# Varying an antibody Fv against MazF

The target is the mRNA interferase MazF from Epsilonproteobacteria.

Target sequence: MEEVNPFDQWNKIKKSTNKKNYPLHFKEREIYYIRIGKNIGYEQNGKGDFFLRPVLILRKFNRFFFIGIPLTSQAKDDIFHYKFSFKENKESYAVLSQIRAFDANRLERKIGKMSNNDFIELKERIKELLKL

Starting Fv, with VH and VL each numbered sequentially: VH: QVQLVQSGAEVKKPGSSVKVSCKASGYTSNHLYISWVRQAPGQGLEWMGRILPVLDTTNYAQKFQGRVTITADKSTSTAYMELSSLRSEDTAVYYCARNSGKTNSRNFLAYWGQGTTVTVSS VL: QSVLTQPPSASGTPGQRVTISCSGSSSNIGVMYVNWYQQLPGTAPKLLIYDDKRAHRGVPDRFSGSKSGTSASLAISGLQSEDEADYYCAAGDLSLKAGVFGGGIKLTVL

The predicted pose of the binder on its target:
Amino acid sequence: MEEVNPFDQWNKIKKSTNKKNYPLHFKEREIYYIRIGKNIGYEQNGKGDFFLRPVLILRKFNRFFFIGIPLTSQAKDDIFHYKFSFKENKESYAVLSQIRAFDANRLERKIGKMSNNDFIELKERIKELLKL
Amino acid sequence: QVQLVQSGAEVKKPGSSVKVSCKASGYTSNHLYISWVRQAPGQGLEWMGRILPVLDTTNYAQKFQGRVTITADKSTSTAYMELSSLRSEDTAVYYCARNSGKTNSRNFLAYWGQGTTVTVSS
Amino acid sequence: QSVLTQPPSASGTPGQRVTISCSGSSSNIGVMYVNWYQQLPGTAPKLLIYDDKRAHRGVPDRFSGSKSGTSASLAISGLQSEDEADYYCAAGDLSLKAGVFGGGIKLTVL
Repeated sequence: MEEVNPFDQWNKIKKSTNKKNYPLHFKEREIYYIRIGKNIGYEQNGKGDFFLRPVLILRKFNRFFFIGIPLTSQAKDDIFHYKFSFKENKESYAVLSQIRAFDANRLERKIGKMSNNDFIELKERIKELLKL
Repeated sequence: QVQLVQSGAEVKKPGSSVKVSCKASGYTSNHLYISWVRQAPGQGLEWMGRILPVLDTTNYAQKFQGRVTITADKSTSTAYMELSSLRSEDTAVYYCARNSGKTNSRNFLAYWGQGTTVTVSS
Repeated sequence: QSVLTQPPSASGTPGQRVTISCSGSSSNIGVMYVNWYQQLPGTAPKLLIYDDKRAHRGVPDRFSGSKSGTSASLAISGLQSEDEADYYCAAGDLSLKAGVFGGGIKLTVL
């Protein structure tokens, strides 16, 4: 059997993702599965046929563009991981070192929303981490 | 279990400064906030500020900005609160308190020190 | 004086249900979690309820928290004599960028 190169597989998905029109309506604090793709080194990767990963919408610039934070279910107790819950009996971790800009064409489906309290405290943690 | 032990009572004159210590024993994390809260005689609780020790970042209530300094010594698991330009209104019990990591809610104070009485009189 | 408003006192008899109120604003209770503290005379405060309604470890089931809009409540069912204490609500405040407390409410058990 030939091995499927995940970078080549993502490149095909990336091309179709780039052609999308009429991106989903989204808001700050919402959590989406997004096509994050296959990336380099320690950068976050997606899983499955569409290279998906949960991402928190941190800052919406316009209907096409936003700053997001990838989530992981892998528990970590350090300054780079913000622990919270948006689903019953499930813990999630926002990976603060992986903040990046995303095009709205990457959005796949909404899966939840961060509480107001956590969103406010998350932003304070980001300011502290980045020394702003 | 985390235990917080504070330094002893102090009597101060107006215009001076006081520095209260708060030593943690048991498991602690430098990634969790340490907060200071005071209570004047017969009065309610008043939030003063907090520190995140790993980053040495502080946040103070506006009322105390410019007079309070909160620090932490990570090697000794000890936090300090220094209040300067003391006045009689600063007479209070000063508490340190620590987050347990259950939530990131501000003003979530799971462990409390025994309190340090500071009396400001002439 | 306190940012969060509580009545100064409340009372009840053993076995009754008492509700302790806390009023805030859209800059605190309306957007931030509410925590509740019990303070027995001469002691440090003790955490009872966090994140609006979650019980802290070791807190009896008869203590419960709730929130509606910009107001929060602590309910104590099956009131007991050892519940006589001061009770404080607490939250963060977005405008003040600080923690805030209610003025405290003295609960008397008759």

Nothing here is measured in an assay: all structures and effects on binding are a model's predictions.

## 1. VH 31 and VL 94

VH H31 in CDR-H1 rests against target D78, and VL L94 in CDR-L3 against target I120. Suppose we mutate H to N at VH position 31 and L to D at VL position 94. Would the Fv become a poorer binder?

Prediction: No, a better one. VH N31 hydrogen-bonds to target R125 and the D78 backbone, while VL D94 still meets I120. The new polar contacts may help, though either mutation could be responsible. This variant becomes the template, the best design so far, on which further mutations are made.

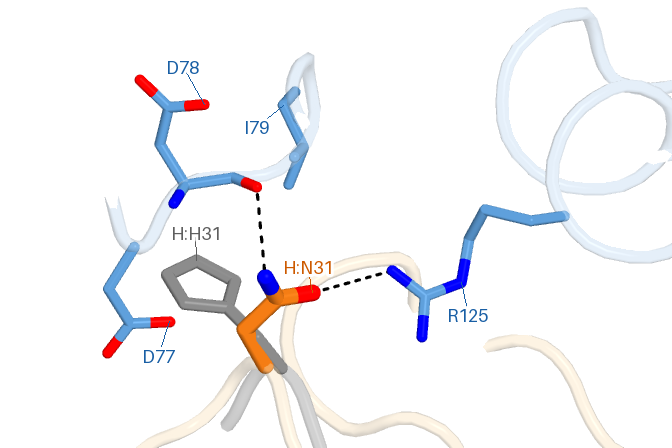
H to N at VH position 31 near target D77, D78, I79 and R125, with the old side chain gray, the new one orange and the target blue. Here and below, any dashes link polar atoms that lie close in one sampled model; the text goes by what most predictions agree on, which may be fewer bonds.

## 2. VL 32 and VL 54

VL M32 in CDR-L1 lies against target I120; VL R54 in CDR-L2 has no lasting contact. How do M to L at position 32 and R to P at position 54 affect affinity?

Prediction: Affinity falls sharply, and no reliable binding pose emerges. Branched leucine may fit less well than flexible methionine, or proline may distort its loop.

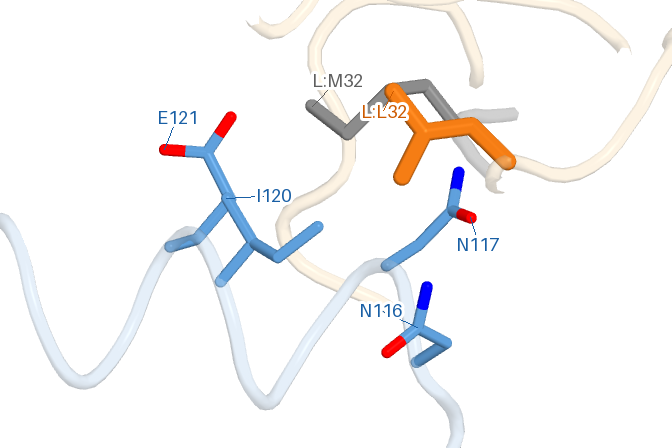
M to L at VL position 32, near target N117, I120 and E121.

## 3. VH 54 and VL 33

VH V54 in CDR-H2 contacts target I79. VL Y33 in CDR-L1 hydrogen-bonds to target S115 and holds N117 through packing and a backbone bond. Do V to T at VH position 54 and Y to E at VL position 33 improve on the template's affinity?

Prediction: No, affinity is poorer. VH T54 only grazes I79, and VL E33 bonds to target N116 and N117. The pose shifts and VH Y33 and L55 lose target E128, which may outweigh the new bonds.

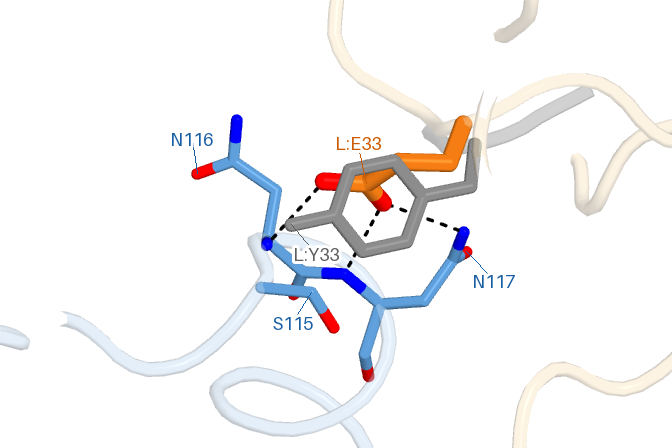
Y to E at VL position 33, near target S115, N116 and N117.

## 4. VH 104 and VL 31

VH N104 in CDR-H3 hydrogen-bonds to target Y82 and the K83 backbone. VL V31 in CDR-L1 touches target I120 and pairs backbones with N117. Would N to S at VH position 104 and V to I at VL position 31 make a poorer binder?

Prediction: Yes, a poorer one. VL I31 keeps valine's contacts, while VH S104 still touches Y82 but no longer bonds to it. Serine may be too short, or isoleucine too bulky.

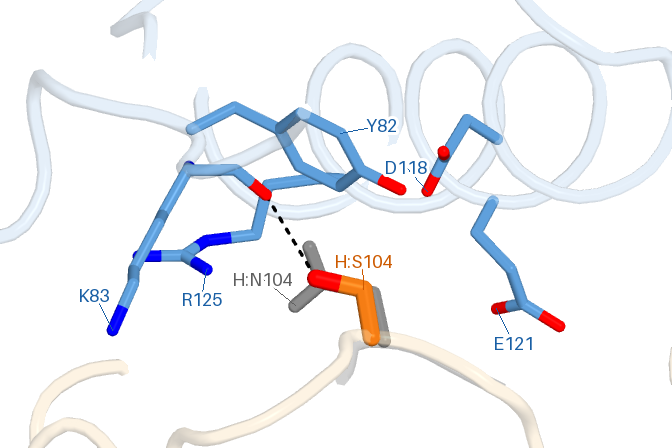
N to S at VH position 104, near target Y82, K83 and R125.

## 5. VH 54 and VH 102

VH V54 leans on target I79, while VH K102 in CDR-H3 has no stable partner. What do V to A at position 54 and K to A at position 102 do to affinity?

Prediction: Affinity increases, and this becomes the template. The alanines only brush target I79 and K83, respectively. VH N31 now rests against target D78, and VH N104 moves a hydrogen bond from target Y82 to R125. Removing a positive charge near K83 may ease repulsion, but neither mutation is tested alone.

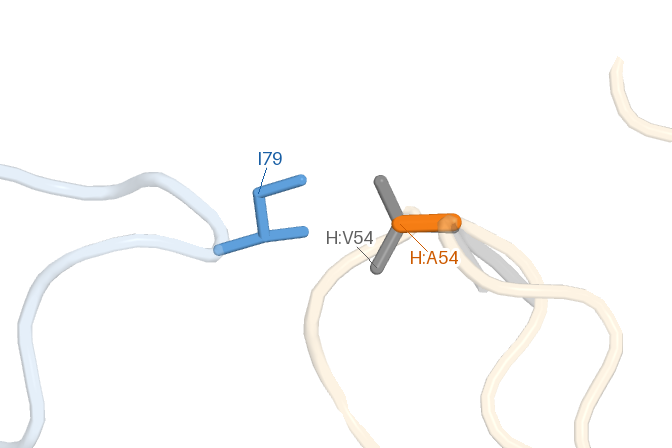
V to A at VH position 54, near target I79.

## 6. VL 94

VL D94 sits against target I120. Does D to H at position 94 give better affinity than the template has?

Prediction: No, far poorer affinity. Histidine still reaches I120, but the salt bridge between VL K97 and target E124 disappears. Aspartate's negative charge may help position that lysine.

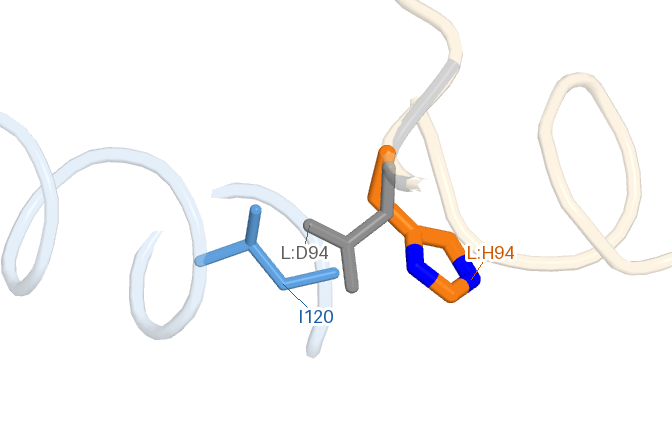
D to H at VL position 94, near target I120.

## 7. VH 101 and VH 105

In CDR-H3, the backbone of VH G101 bonds to target K83, and VH S105 skims target N117 and E121. Suppose G to A at position 101 and S to D at position 105 were present. Would binding be poorer?

Prediction: Yes, poorer. VH A101 keeps the backbone bond, and VH D105 makes only faint contact with N117. Aspartate may be repelled by E121, or the loop may need glycine's flexibility.

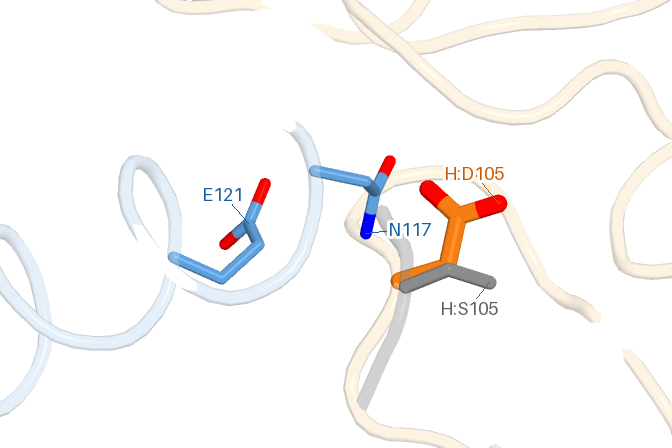
S to D at VH position 105, near target N117 and E121.

## 8. VH 29 and VH 104

VH S29 in CDR-H1 grazes target D77. VH N104 lies against target Y82 and bonds to R125 and the K83 backbone. How does affinity respond to S to T at position 29 and N to Y at position 104?

Prediction: There is no discernible effect, and the template stays. VH T29 remains peripheral. VH Y104 loses asparagine's bonds but lies against Y82 and K83, and VL K97 loses its salt bridge. Added packing may offset these losses.

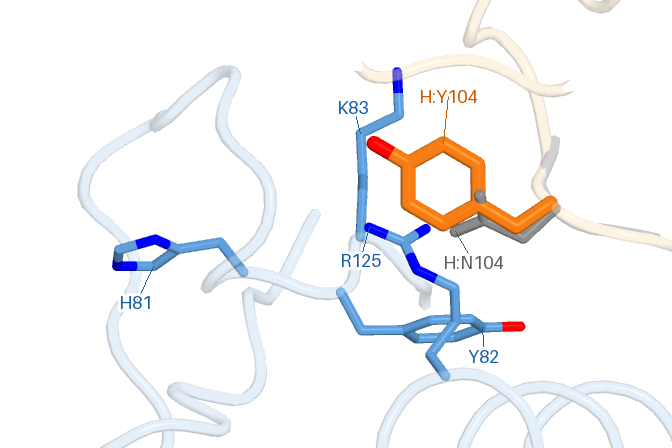
N to Y at VH position 104, near target Y82, K83 and R125.

## 9. VH 31 and VH 55

VH N31 touches target D78 and I79 and bonds to the D78 backbone. VH L55 in CDR-H2 nestles among target I79, E128 and L129, its backbone bonding to K131. Do N to D at position 31 and L to W at position 55 improve affinity?

Prediction: No, affinity is much poorer, and the Fv cannot be placed with confidence. Aspartate probably suits the acidic D77 and D78 patch badly, and tryptophan may overfill leucine's site.

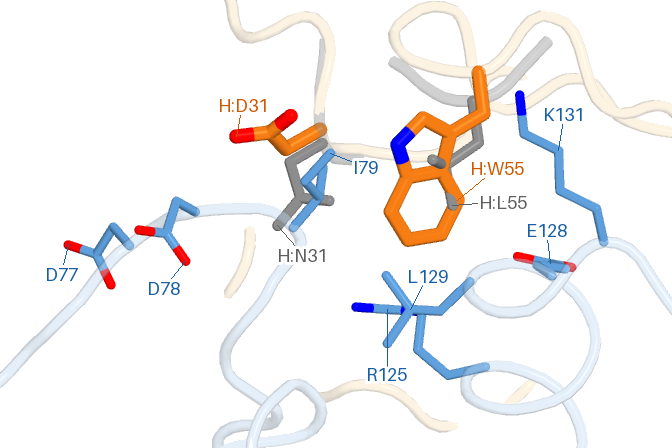
N to D at VH position 31 and L to W at VH position 55, near target D78, I79, E128 and L129.

## 10. VH 55 and VL 97

VH L55 contacts target I79, E128 and L129, while VL K97 in CDR-L3 forms a salt bridge with target E124. With L to W at VH position 55 and K to H at VL position 97, would the Fv be a poorer binder?

Prediction: Yes, a far poorer one, without a dependable pose. Tryptophan is again a suspect, though it is never tested alone. Histidine, shorter than lysine and mostly neutral, is also unlikely to sustain the salt bridge.

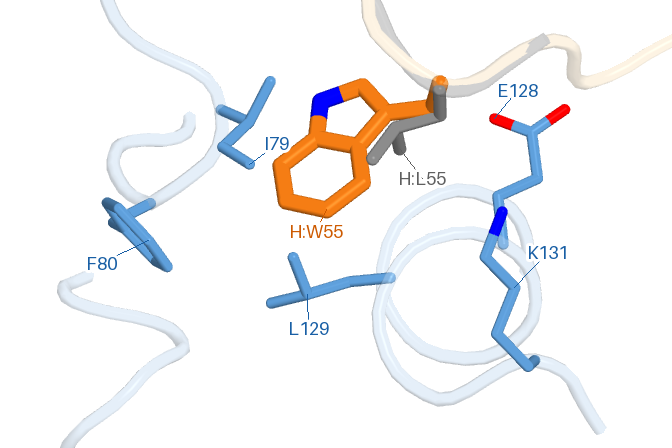
L to W at VH position 55, near target I79, E128 and L129.

## 11. VH 104

VH N104 engages target Y82, K83 and R125. What is the effect on affinity of N to Y at position 104 alone?

Prediction: Affinity is about unchanged, so the template stays. As in variant 8, tyrosine packs against Y82 and K83 while asparagine's bonds and the VL K97 salt bridge vanish. Aromatic contact seems able to stand in for polar contact here.

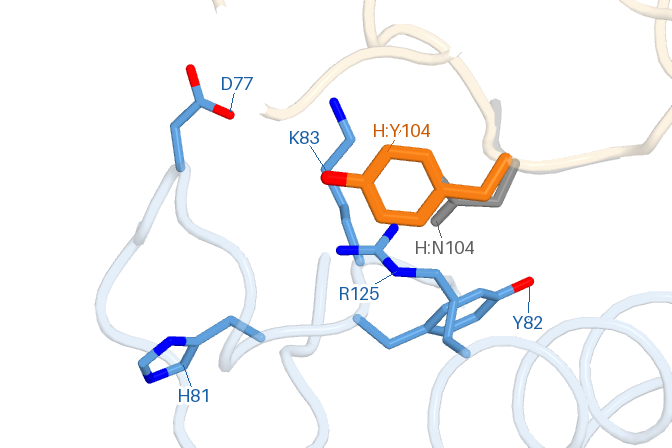
N to Y at VH position 104, near target H81, Y82, K83 and R125.

## 12. VL 33

VL Y33 bonds to target S115 and holds N117 through its backbone and by packing. Does Y to N at position 33 give better affinity than the template has?

Prediction: Yes, better affinity, making this the new template. VL N33 retains the N117 contacts and gives up the S115 bond. The contacts do not explain the gain; perhaps a compact amide fits this polar spot more easily than a ring.

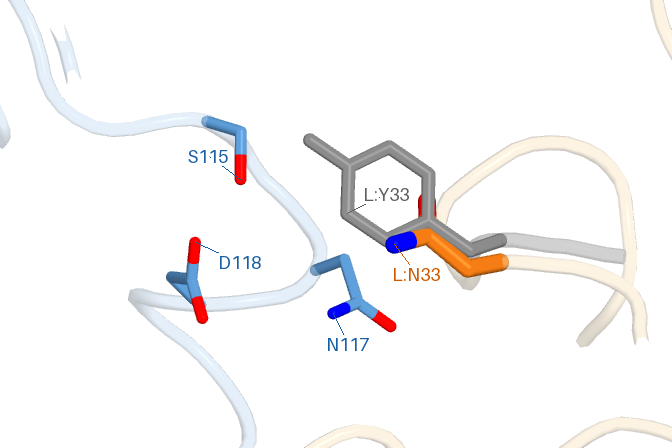
Y to N at VL position 33, near target S115, N117 and D118.

## 13. VH 50 and VL 32

VH R50 in CDR-H2 lightly touches target E121 and E128, and VL M32 now spans target I120 and E121. Suppose we mutate R to Y at VH position 50 and M to G at VL position 32. Would binding suffer?

Prediction: Yes, severely, and no convincing pose is found. Glycine removes a packing side chain, and tyrosine removes a positive charge facing glutamates. Either could account for the loss.

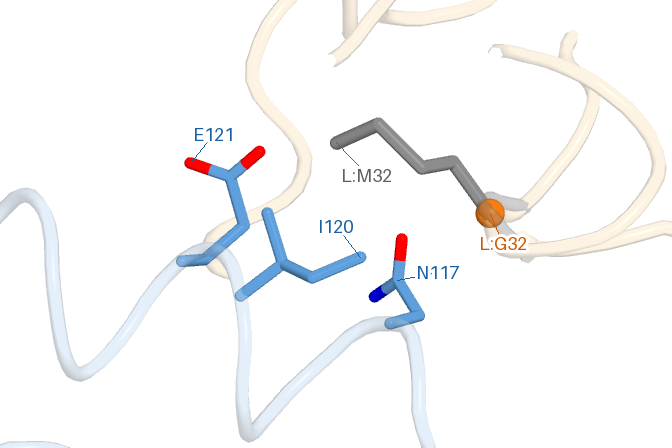
M to G at VL position 32, near target N117, I120 and E121.

## 14. VL 31 and VL 94

VL V31 and D94 both rest on target I120. How do V to I at position 31 and D to I at position 94 affect affinity?

Prediction: Affinity decreases. Both isoleucines contact I120, and VL I31 also reaches target N116, but VL M32 loses target E121. Extra bulk may displace the methionine, or the charge at VL 94 may be missed.

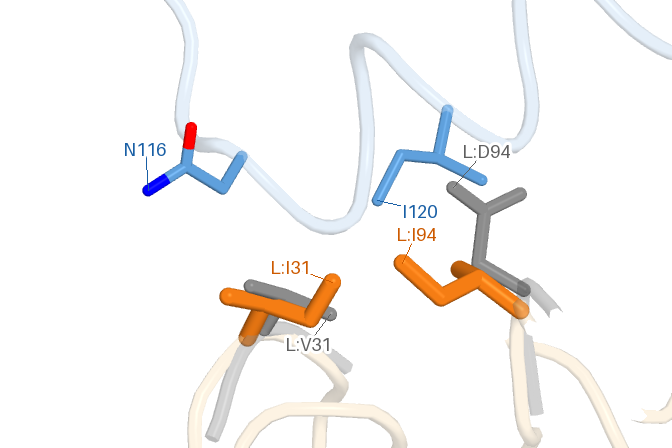
V to I at VL position 31 and D to I at VL position 94, near target N116 and I120.

## 15. VH 33 and VH 50

VH Y33 in CDR-H1 packs against and hydrogen-bonds to target E128, while VH R50 just reaches E121 and E128. Do Y to F at position 33 and R to S at position 50 raise affinity?

Prediction: No, it drops steeply. VH F33 only brushes target R125, and VH S50 has no persistent contact. VH L55 also loses E128, and VH Y27 its bond to target D77, despite new contacts elsewhere. The hydroxyl, the positive charge or both probably anchor the Fv on this acidic surface.

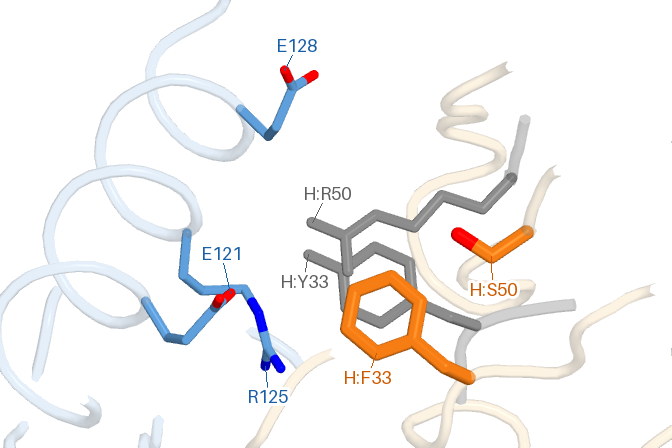
Y to F at VH position 33 and R to S at VH position 50, near target E121, R125 and E128.

## 16. VL 33

VL N33 touches target N117 and bonds to it through its own backbone. Would N to T at position 33 make a poorer binder?

Prediction: Yes, a poorer one. Threonine adds a hydrogen bond to N117, but VH S105 loses its own, VH T57 loses its bond to target E128, and VH N104 trades target R125 for Y82 and D118. The branched side chain may unsettle the wider network.

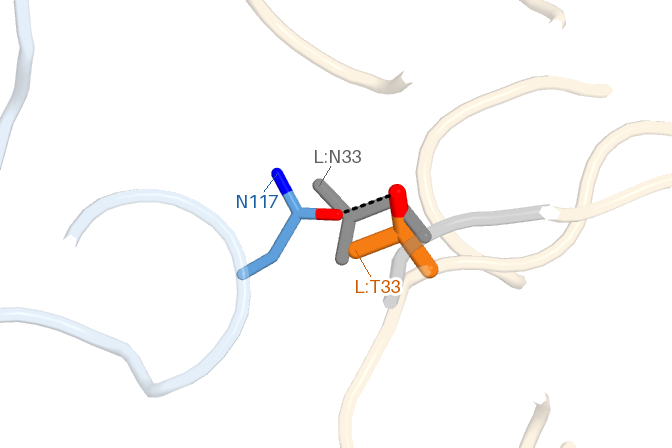
N to T at VL position 33, near target N117.

## 17. VH 101 and VL 31

VH G101 makes a backbone bond to target K83, and VL V31 contacts target N117 and I120. What happens to affinity with G to V at VH position 101 and V to Y at VL position 31?

Prediction: Affinity decreases. The backbone bonds survive and VL Y31 reaches target N116, but VL M32 loses target E121, as in variant 14. Crowding in CDR-L1 or strain in CDR-H3 is plausible.

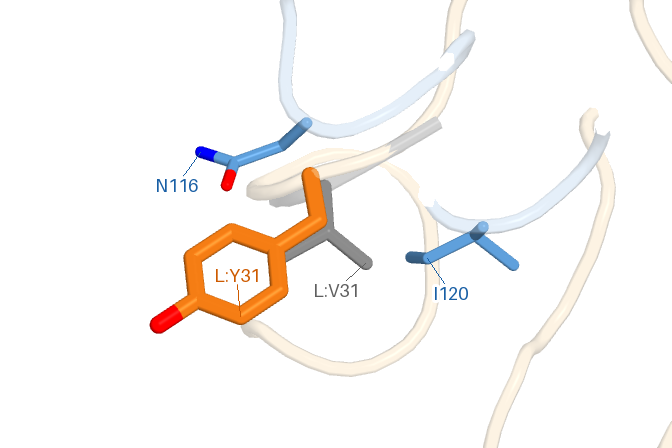
V to Y at VL position 31, near target N116 and I120.

## What the predictions favor

Variant 12 is the best overall and is predicted to bind far better than the starting Fv. In VH it carries H to N at position 31, V to A at position 54 and K to A at position 102. In VL it carries Y to N at position 33 and L to D at position 94.

Final Fv: VH: QVQLVQSGAEVKKPGSSVKVSCKASGYTSNNLYISWVRQAPGQGLEWMGRILPALDTTNYAQKFQGRVTITADKSTSTAYMELSSLRSEDTAVYYCARNSGATNSRNFLAYWGQGTTVTVSS VL: QSVLTQPPSASGTPGQRVTISCSGSSSNIGVMNVNWYQQLPGTAPKLLIYDDKRAHRGVPDRFSGSKSGTSASLAISGLQSEDEADYYCAAGDDSLKAGVFGGGIKLTVL

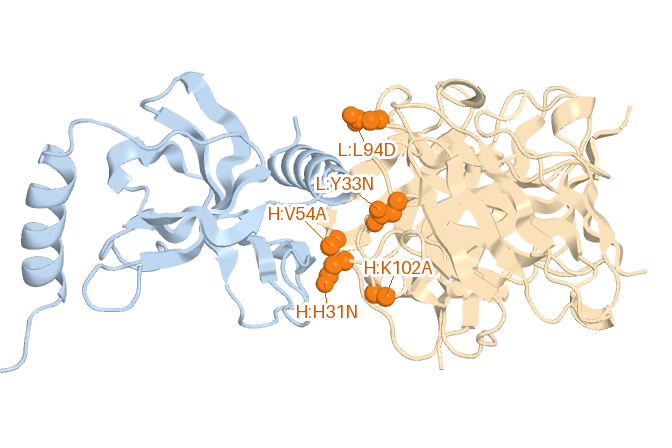
The final complex, with the target pale blue, the binder pale orange and side chains that differ from the start as orange spheres.

Facing the target's helical glutamates, the predictions favor positive charges and hydroxyl groups: VH R106 at E121, VH Y33 and T57 at E128, and VH R50 and VL K97 nearby. Along the target's D77 to I79 loop, they favor neutral hydrogen-bonding residues at VH 27 and 31, with a leucine-sized hydrophobe at VH 55 joining target I79 to L129.

Beside target Y82 and K83, they favor glycine at VH 101 and accept asparagine or tyrosine at VH 104. Alanines at VH 54 and 102 are favored as a pair. Around target N117 and I120, the preferred set is compact VL V31, flexible VL M32, polar VL N33 and VH S105, and acidic VL D94.

The clearest things to avoid are histidine at VL 94 and threonine in place of VL N33, each of which lowers predicted affinity on its own. Paired mutations also argue, less directly, against acids at VH 31 or 105, extra bulk at VH 55, VH 101 or VL 31, and replacing VH R50 or VL M32.